# Side Chains Against a Strand-and-Loop Surface: Notes on a Minibinder

## The target and the starting design

The target was the GBS Bsp-like repeat-containing protein from *Streptococcus suis*; the sequence used may be one domain of it. Every structure and every effect on binding came from a structure prediction model and its scoring of the interface, and nothing was measured.

Target sequence: MLEQDGSLSGIGATSAVLPELKASGKVSAVNVNQGAGSFEVKISDIVAPKGIAKVLVPTWTESGGQDDIVWHEASRQSDGSYLARISKNQHKNELGKYISHVYLLEQDGSLSGIGATSAVLPELKASGKVS

Starting minibinder, 80 residues: SFNLQLNDAELEAASAEDYSPHEIVILVLMYLQRRDGVNPWDVPPEVQGRMVRAARRLKRQGRTMRAAIDEFRRLLRELQ

The binder met two kinds of surface. One was a set of target strands rich in aromatic and greasy residues, including Trp60, Trp71, Tyr103 and Leu111. The other was a target loop containing Gln66, Asp67 and Ile69.

Helix 2 of the binder supplied much of the contact. Its Ile26 sat among the target's Pro58, Trp60, Trp71 and Tyr103, while Met30 lay against Tyr103 and Leu111. His22 and Val25 reached Ile69, and Gln33 hydrogen-bonded to the backbone of Gly109. In the binder's loops, Phe2 covered His101, Tyr103 and the glycine-rich stretch nearby, and Pro40 and Trp41 met Trp71. Helix 3 added Gln48, Val52 and Arg53 near Trp71 and the target loop.

Each variant below was compared with the parent, the best design so far. A variant became the new parent only if its modelled interface improved.

## Q48F

This change replaced a polar glutamine on binder helix 3 with phenylalanine. Predicted affinity decreased greatly. Gln48 had hydrogen-bonded to the target's Trp71, but the model could not place the variant with confidence, so its new contacts could not be read. Phenylalanine's side chain cannot hydrogen-bond, which may have been part of the problem.

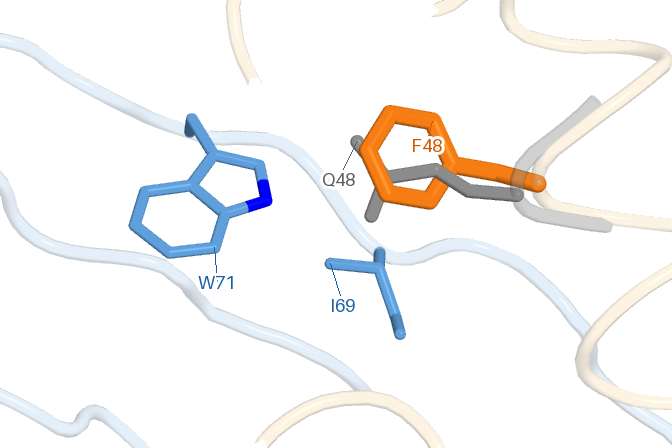
Q48F laid onto the earlier design's pose, with the old side chain gray, the new one orange, and target residues Ile69 and Trp71 blue. Here and below, any dashes link polar atoms that lie close in one sampled model; the text counts only contacts that most of the models share.

## W41A

Here the large aromatic residue in a binder loop became alanine. The modelled interface deteriorated sharply. Trp41 had covered the target's Leu56, Trp71, Leu105 and Leu111, whereas Ala41 only grazed Trp71. The binder's Leu29 picked up contact with Trp71, but this did not make up the loss. The likely reason is size: alanine is too small to cover that greasy patch.

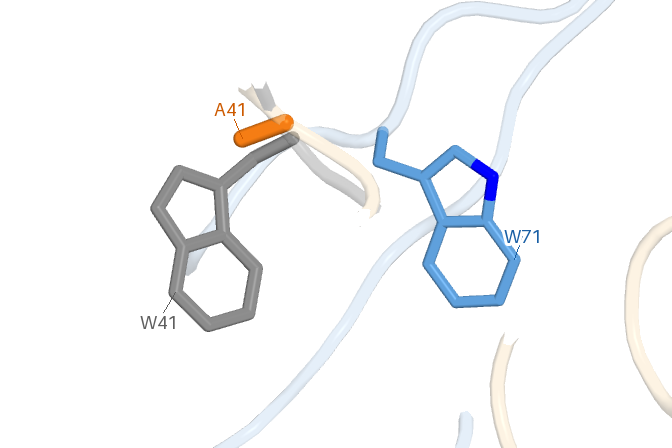
W41A, with the old binder laid onto the new pose and the target's Trp71 shown.

## W41Y, V52H

Two changes came together: tyrosine at loop position 41 and histidine at helix 3 position 52. Predicted affinity fell by a large margin. Tyr41 kept Leu56 and Trp71 of the target but lost Leu105 and Leu111. Position 52 exchanged Asp67 and Ile69 for Gln66. Elsewhere, Phe2 lost Tyr103 and Gln48 lost its hydrogen bond to Trp71. Tyrosine's smaller ring system may have covered less of the patch, but the pair does not show how much each change cost.

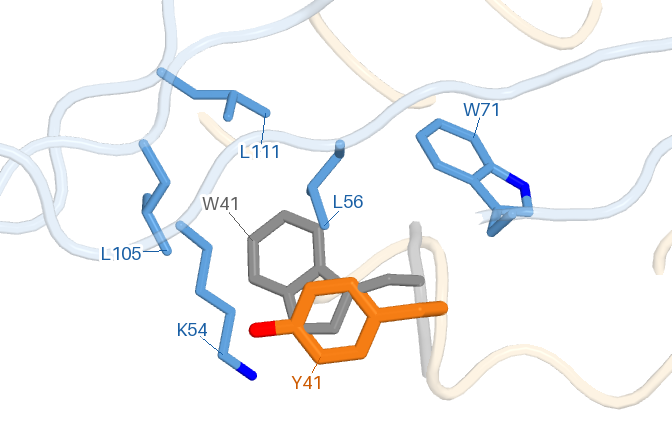
W41Y, with target residues Lys54, Leu56, Trp71, Leu105 and Leu111.

## Q48Y

Glutamine 48 on helix 3 was replaced again, this time by tyrosine, which is aromatic but can still hydrogen-bond. A large deterioration of the modelled interface followed. Tyr48 kept the hydrogen bond to the target's Trp71 and also lay against Ile69 and Trp71. Even so, Phe2 lost Tyr103, and Arg53 lost its salt bridge with Asp67. The bulkier side chain may have disturbed the surrounding fit, outweighing its own added contacts.

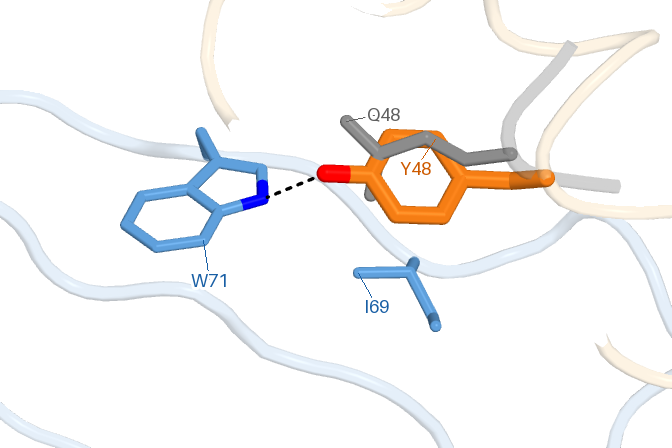
Q48Y, with target residues Ile69 and Trp71.

## L4D

This variant put a negatively charged aspartate in place of a greasy leucine in the binder's first loop. Predicted affinity was essentially unchanged, and the parent stayed in place. Leu4 had only grazed the target's His101 and Tyr103, and Asp4 made no lasting contact. With so little contact to lose, a neutral result was plausible.

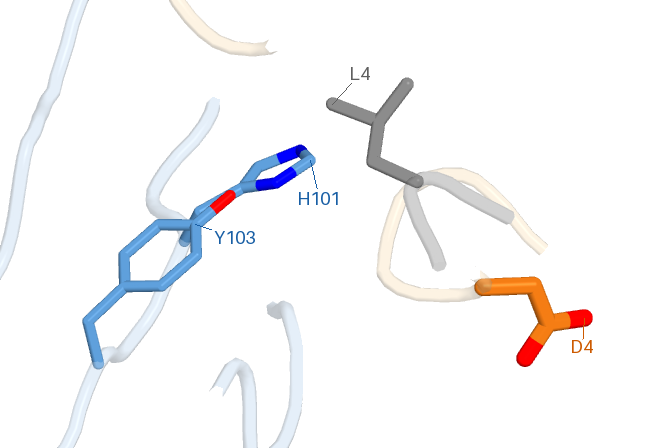
L4D, with target residues His101 and Tyr103.

## F2M, R53L

Methionine replaced phenylalanine near the start of the chain, and leucine replaced arginine on helix 3. The modelled interface neither improved nor deteriorated appreciably. Phe2 had covered the target's His101, Tyr103, Gly113, Gly115 and Ala116; Met2 merely brushed His101. Arg53 gave up its salt bridge with Asp67, and Leu53 rested on Gln66 instead. His22 also lost its hydrogen bond to the backbone of Gln66. The contacts do not explain why losses on this scale left the prediction level.

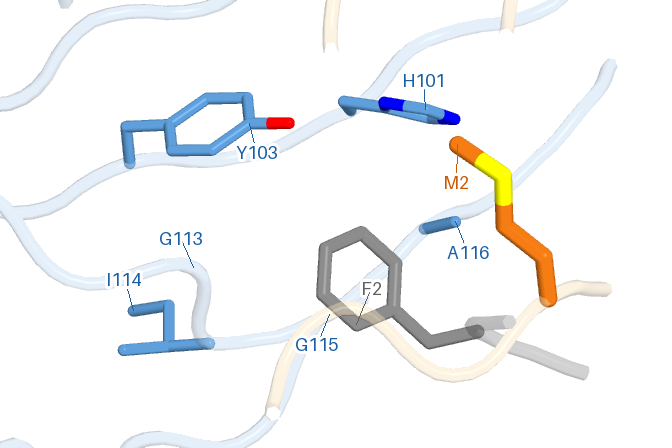
F2M, with target residues His101, Tyr103, Gly113, Ile114, Gly115 and Ala116.

## H22L, Q48F

This variant joined leucine at position 22, on helix 2, to the phenylalanine already seen at position 48. Predicted affinity dropped heavily. His22 had lain against the target's Trp60 and Ile69 and hydrogen-bonded to the backbone of Gln66, while Gln48 had bonded to Trp71. The model was unsure where the variant sat, so neither new residue had readable contacts. Both replacements lack a side chain able to hydrogen-bond, a plausible shared weakness.

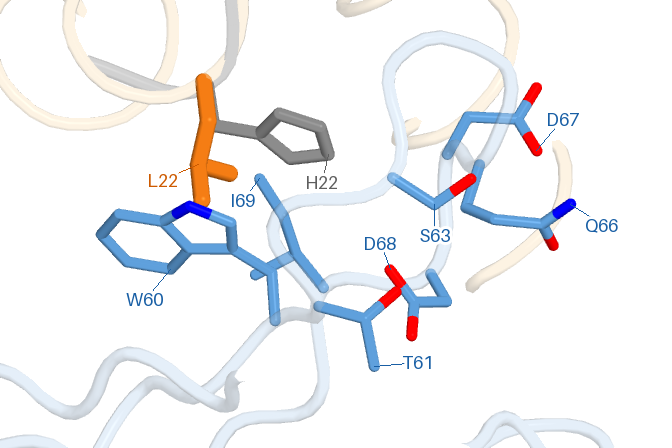
H22L laid onto the earlier design's pose, with target residues Trp60, Thr61, Ser63, Gln66, Asp67, Asp68 and Ile69.

## V25F

Valine 25, on the helix 2 face toward the target loop, became the much larger phenylalanine. The modelled interface deteriorated greatly. Both side chains lay against the target's Ile69, so the direct contact survived. Around it, however, His22 lost its hydrogen bond to the backbone of Gln66, and Val52 lost Asp67. The extra bulk probably upset the neighboring contacts.

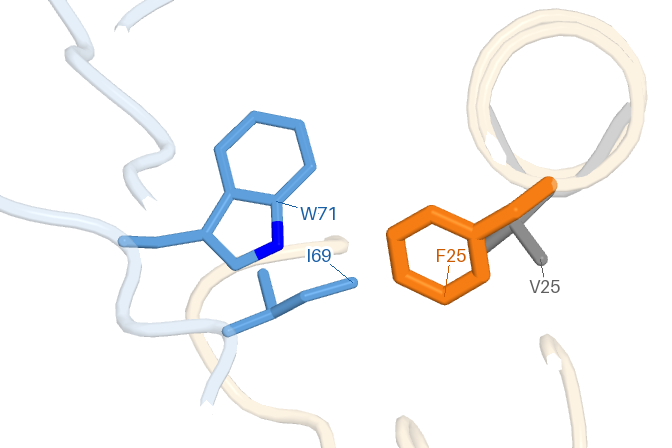
V25F, with the old binder laid onto the new pose and target residues Ile69 and Trp71 shown.

## V25E, Q33R

Both changes fell on helix 2: glutamate at position 25 and arginine at position 33. Predicted affinity decreased clearly, though not drastically. Glu25 barely reached the target's Ile69. Arg33 kept the hydrogen bond to the backbone of Gly109 and added contact with Leu111. His22 gained Gln66, while Val52 lost Asp67. A charged glutamate is a poor match for greasy Ile69, which may have contributed, but the two effects could not be separated.

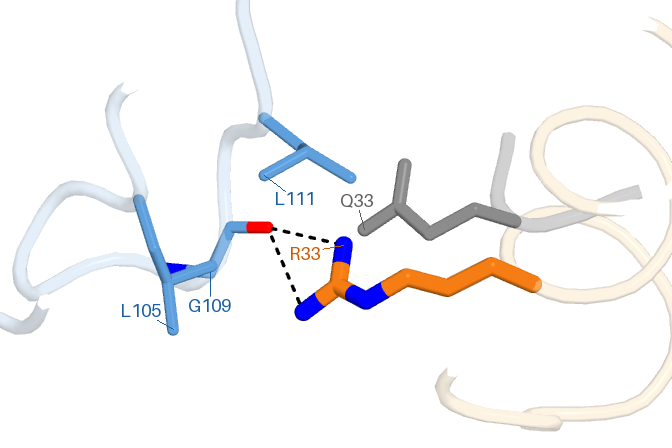
Q33R, with target residues Leu105, Gly109 and Leu111.

## Q5S, V25E

Glutamate at position 25 returned, now with serine replacing glutamine at loop position 5. The modelled interface worsened by a wide margin. Ser5 lost a faint touch on the target's Gly113. Glu25 did lie against Ile69 this time, yet Val52 again lost Asp67. Charge beside a greasy residue remained a reasonable suspect, although the contacts did not show why this pair fared so badly.

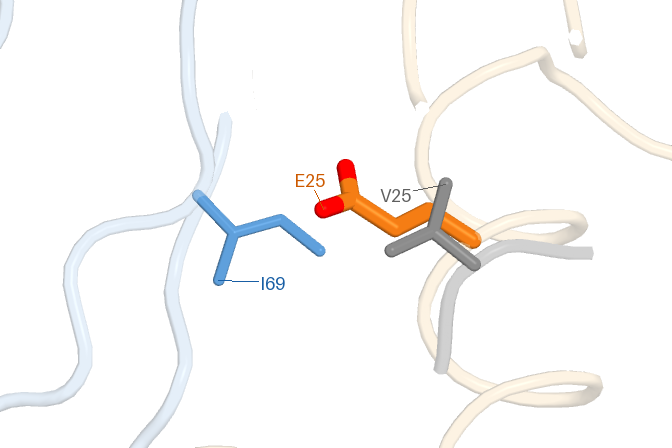
V25E, with the target's Ile69.

## H22W

Histidine 22 on helix 2 gave way to tryptophan, the largest natural side chain. Predicted affinity decreased greatly. The parent's histidine had touched the target's Trp60 and Ile69 and hydrogen-bonded to the backbone of Gln66. No trustworthy placement was obtained for the variant, so its contacts remained unknown. Tryptophan may simply have been too bulky for the space between strand and loop.

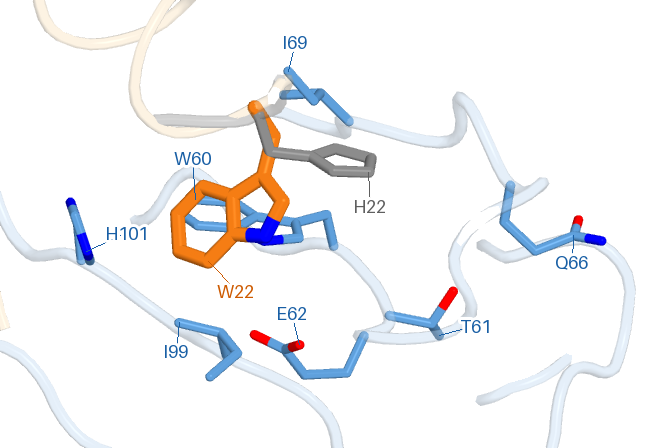
H22W laid onto the earlier design's pose, with target residues Trp60, Thr61, Glu62, Gln66, Ile69, Ile99 and His101.

## Q33T

Glutamine 33, further along helix 2, was shortened to threonine. The modelled interface deteriorated, by a moderate amount. Gln33 had hydrogen-bonded to the backbone of the target's Gly109; Thr33 made no steady contact at all. Leu29 gained contact with Trp71 without restoring the balance. Threonine was probably too short to reach the strand.

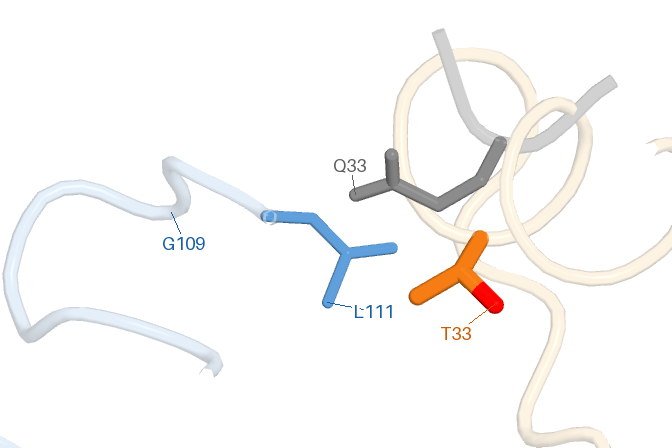
Q33T, with target residues Gly109 and Leu111.

## Q5L, I26Y

Leucine entered at loop position 5 and tyrosine at position 26, in the middle of helix 2. A large decrease in predicted affinity resulted. Gln5 had hardly touched the target's Gly113, but Ile26 had been surrounded by Pro58, Trp60, Trp71 and Tyr103. The model gave no reliable position for the variant. Tyrosine's size and polar hydroxyl may have suited that greasy setting poorly, though Q5L could also have played a part.

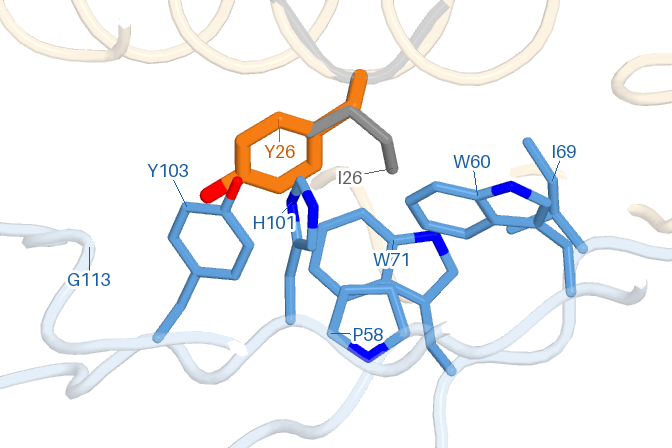
I26Y laid onto the earlier design's pose, with target residues Pro58, Trp60, Ile69, Trp71, His101, Tyr103 and Gly113.

## L4A, Q33E

Alanine replaced leucine in the first loop, and glutamate replaced glutamine on helix 2. The modelled interface deteriorated severely. Ala4 exchanged a light touch on the target's His101 and Tyr103 for one on Gly113. Glu33 lost the hydrogen bond to the backbone of Gly109, and His22 lost its own to Gln66. Glutamate is close to glutamine in size but carries a negative charge, which may have been unwelcome there.

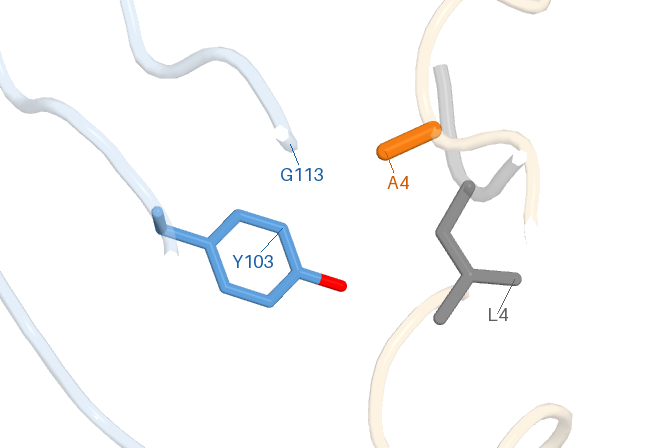
L4A, with the old binder laid onto the new pose and target residues Tyr103 and Gly113 shown.

## H22L

Leucine at helix 2 position 22 was now tested alone. Predicted affinity again fell greatly, so this change was costly even without Q48F. Histidine's contacts with the target's Trp60 and Ile69, and its hydrogen bond to the backbone of Gln66, had no readable replacement because the pose was uncertain. Leucine's greasy side chain could not have supplied that hydrogen bond.

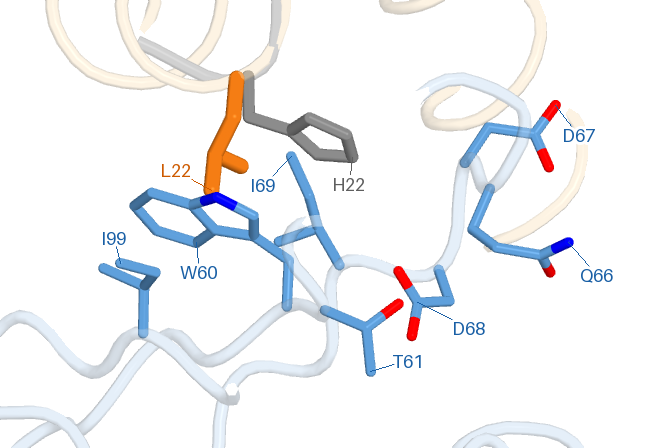
H22L laid onto the earlier design's pose, with target residues Trp60, Thr61, Gln66, Asp67, Asp68, Ile69 and Ile99.

## Q5D, N39K

Two loop residues gained charge: aspartate, negative, at position 5 and lysine, positive, at position 39. Predicted affinity increased, and this variant became the new parent. Gln5 had only brushed the target's Gly113, and Asp5 made no steady contact. Position 39 touched nothing on the target before or after. The contacts therefore do not explain the gain, nor can it be assigned to either change.

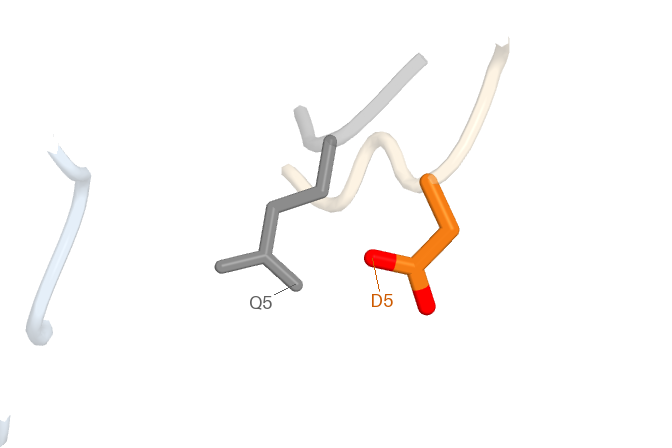
Q5D, with the old binder laid onto the new pose; no target residue is close enough to be drawn.

## G49R

Starting from the parent with Asp5 and Lys39, this variant placed arginine at glycine 49 on helix 3. Predicted affinity held level, and the parent was kept. Gly49 had barely met the target's Asp67, while Arg49 lay firmly against it. Opposite charges made the contact sensible, yet it brought no predicted benefit.

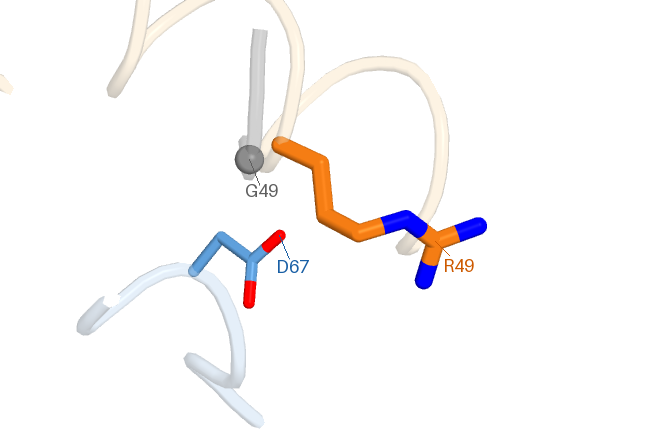
G49R, with the target's Asp67.

## H22A

Position 22 on helix 2 was changed once more, to small alanine, in the parent carrying Asp5 and Lys39. The modelled interface improved, and the variant became the new parent. His22 had touched the target's Trp60, Gln66 and Ile69 and hydrogen-bonded to the backbone of Gln66. Ala22 kept all three neighbors, and its own backbone now hydrogen-bonded to Gln66. Ser20 also bonded to Gln66, Gln48 bonded to the backbone of Ile69, and Val52 met Gln66. A small residue probably let the helix and loop fit together well.

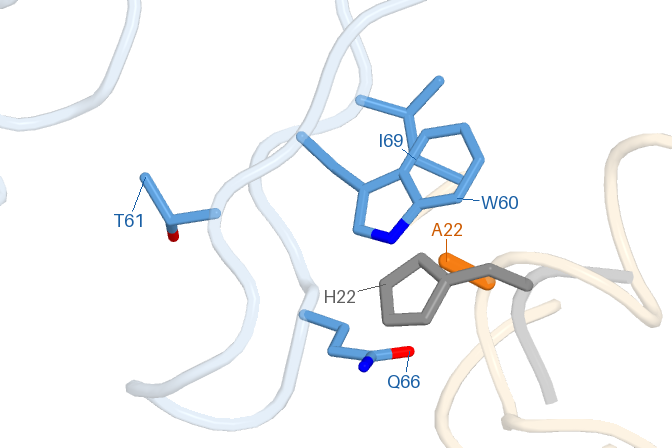
H22A, with target residues Trp60, Thr61, Gln66 and Ile69.

## Q48R, R56E

With Ala22 now in the parent, two helix 3 residues were changed: arginine at position 48 and glutamate at 56. Predicted affinity decreased greatly. Gln48 had bonded to the target's Trp71 and to the backbone of Ile69 while lying against Ile69; Arg48 kept only the backbone bond. Arg56 had hydrogen-bonded to the backbone of Gly65, which Glu56 barely touched. Leu4 gained Gly115, but Phe2 lost Gly115 and Ala116. The lost hydrogen bonds are a likely cause, shared between the two changes.

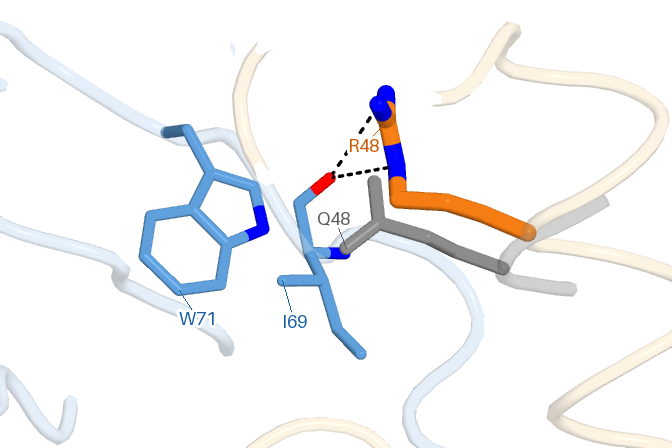
Q48R, with target residues Ile69 and Trp71.

## The final design

The best design carried Q5D, N39K and H22A, and its predicted affinity was far higher than that of the starting design.

Final sequence: SFNLDLNDAELEAASAEDYSPAEIVILVLMYLQRRDGVKPWDVPPEVQGRMVRAARRLKRQGRTMRAAIDEFRRLLRELQ

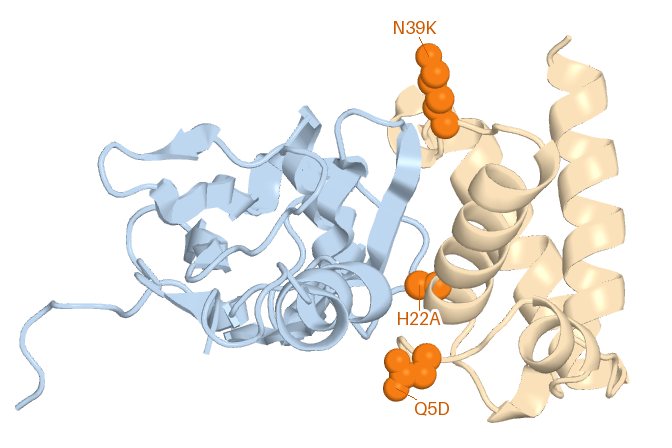
The whole final complex, with the target pale blue, the binder pale orange, and the side chains that differ from the start shown as orange spheres.

## What this target wants from a binder

The predictions favor a greasy core against the target's strands. Trp41 was the clearest case: alanine alone was very costly, and tyrosine did badly alongside V52H. Ile26 made broad contact with Pro58, Trp60, Trp71 and Tyr103, and its one replacement, tyrosine, failed in company with Q5L. Met30 and Pro40 also touched this surface but were never varied.

Near the target loop, size and polarity mattered. Position 22 favored small alanine; leucine and tryptophan were both poor, though tested in the earlier parent. Position 25 favored compact, greasy valine over bulky phenylalanine, and glutamate fared badly in both pairs that contained it.

Two glutamines deserve protection. Gln48 bonded to Trp71, and phenylalanine or tyrosine there was strongly unfavorable; arginine was too, but only together with R56E. Gln33 reached the backbone of Gly109, and threonine, which lost that bond, was worse. Arginine and glutamate there also appeared in weaker variants, each with a second change.

Other positions looked more forgiving. L4D was neutral, as was F2M with R53L, despite the contacts lost. Charge at positions 5 and 39 accompanied a gain that the contacts leave unexplained. The predictions therefore favor keeping the greasy core and the two glutamines, keeping position 22 small, and avoiding bulk or negative charge against Ile69. New contact alone, as G49R and Q48Y showed, did not guarantee a better prediction.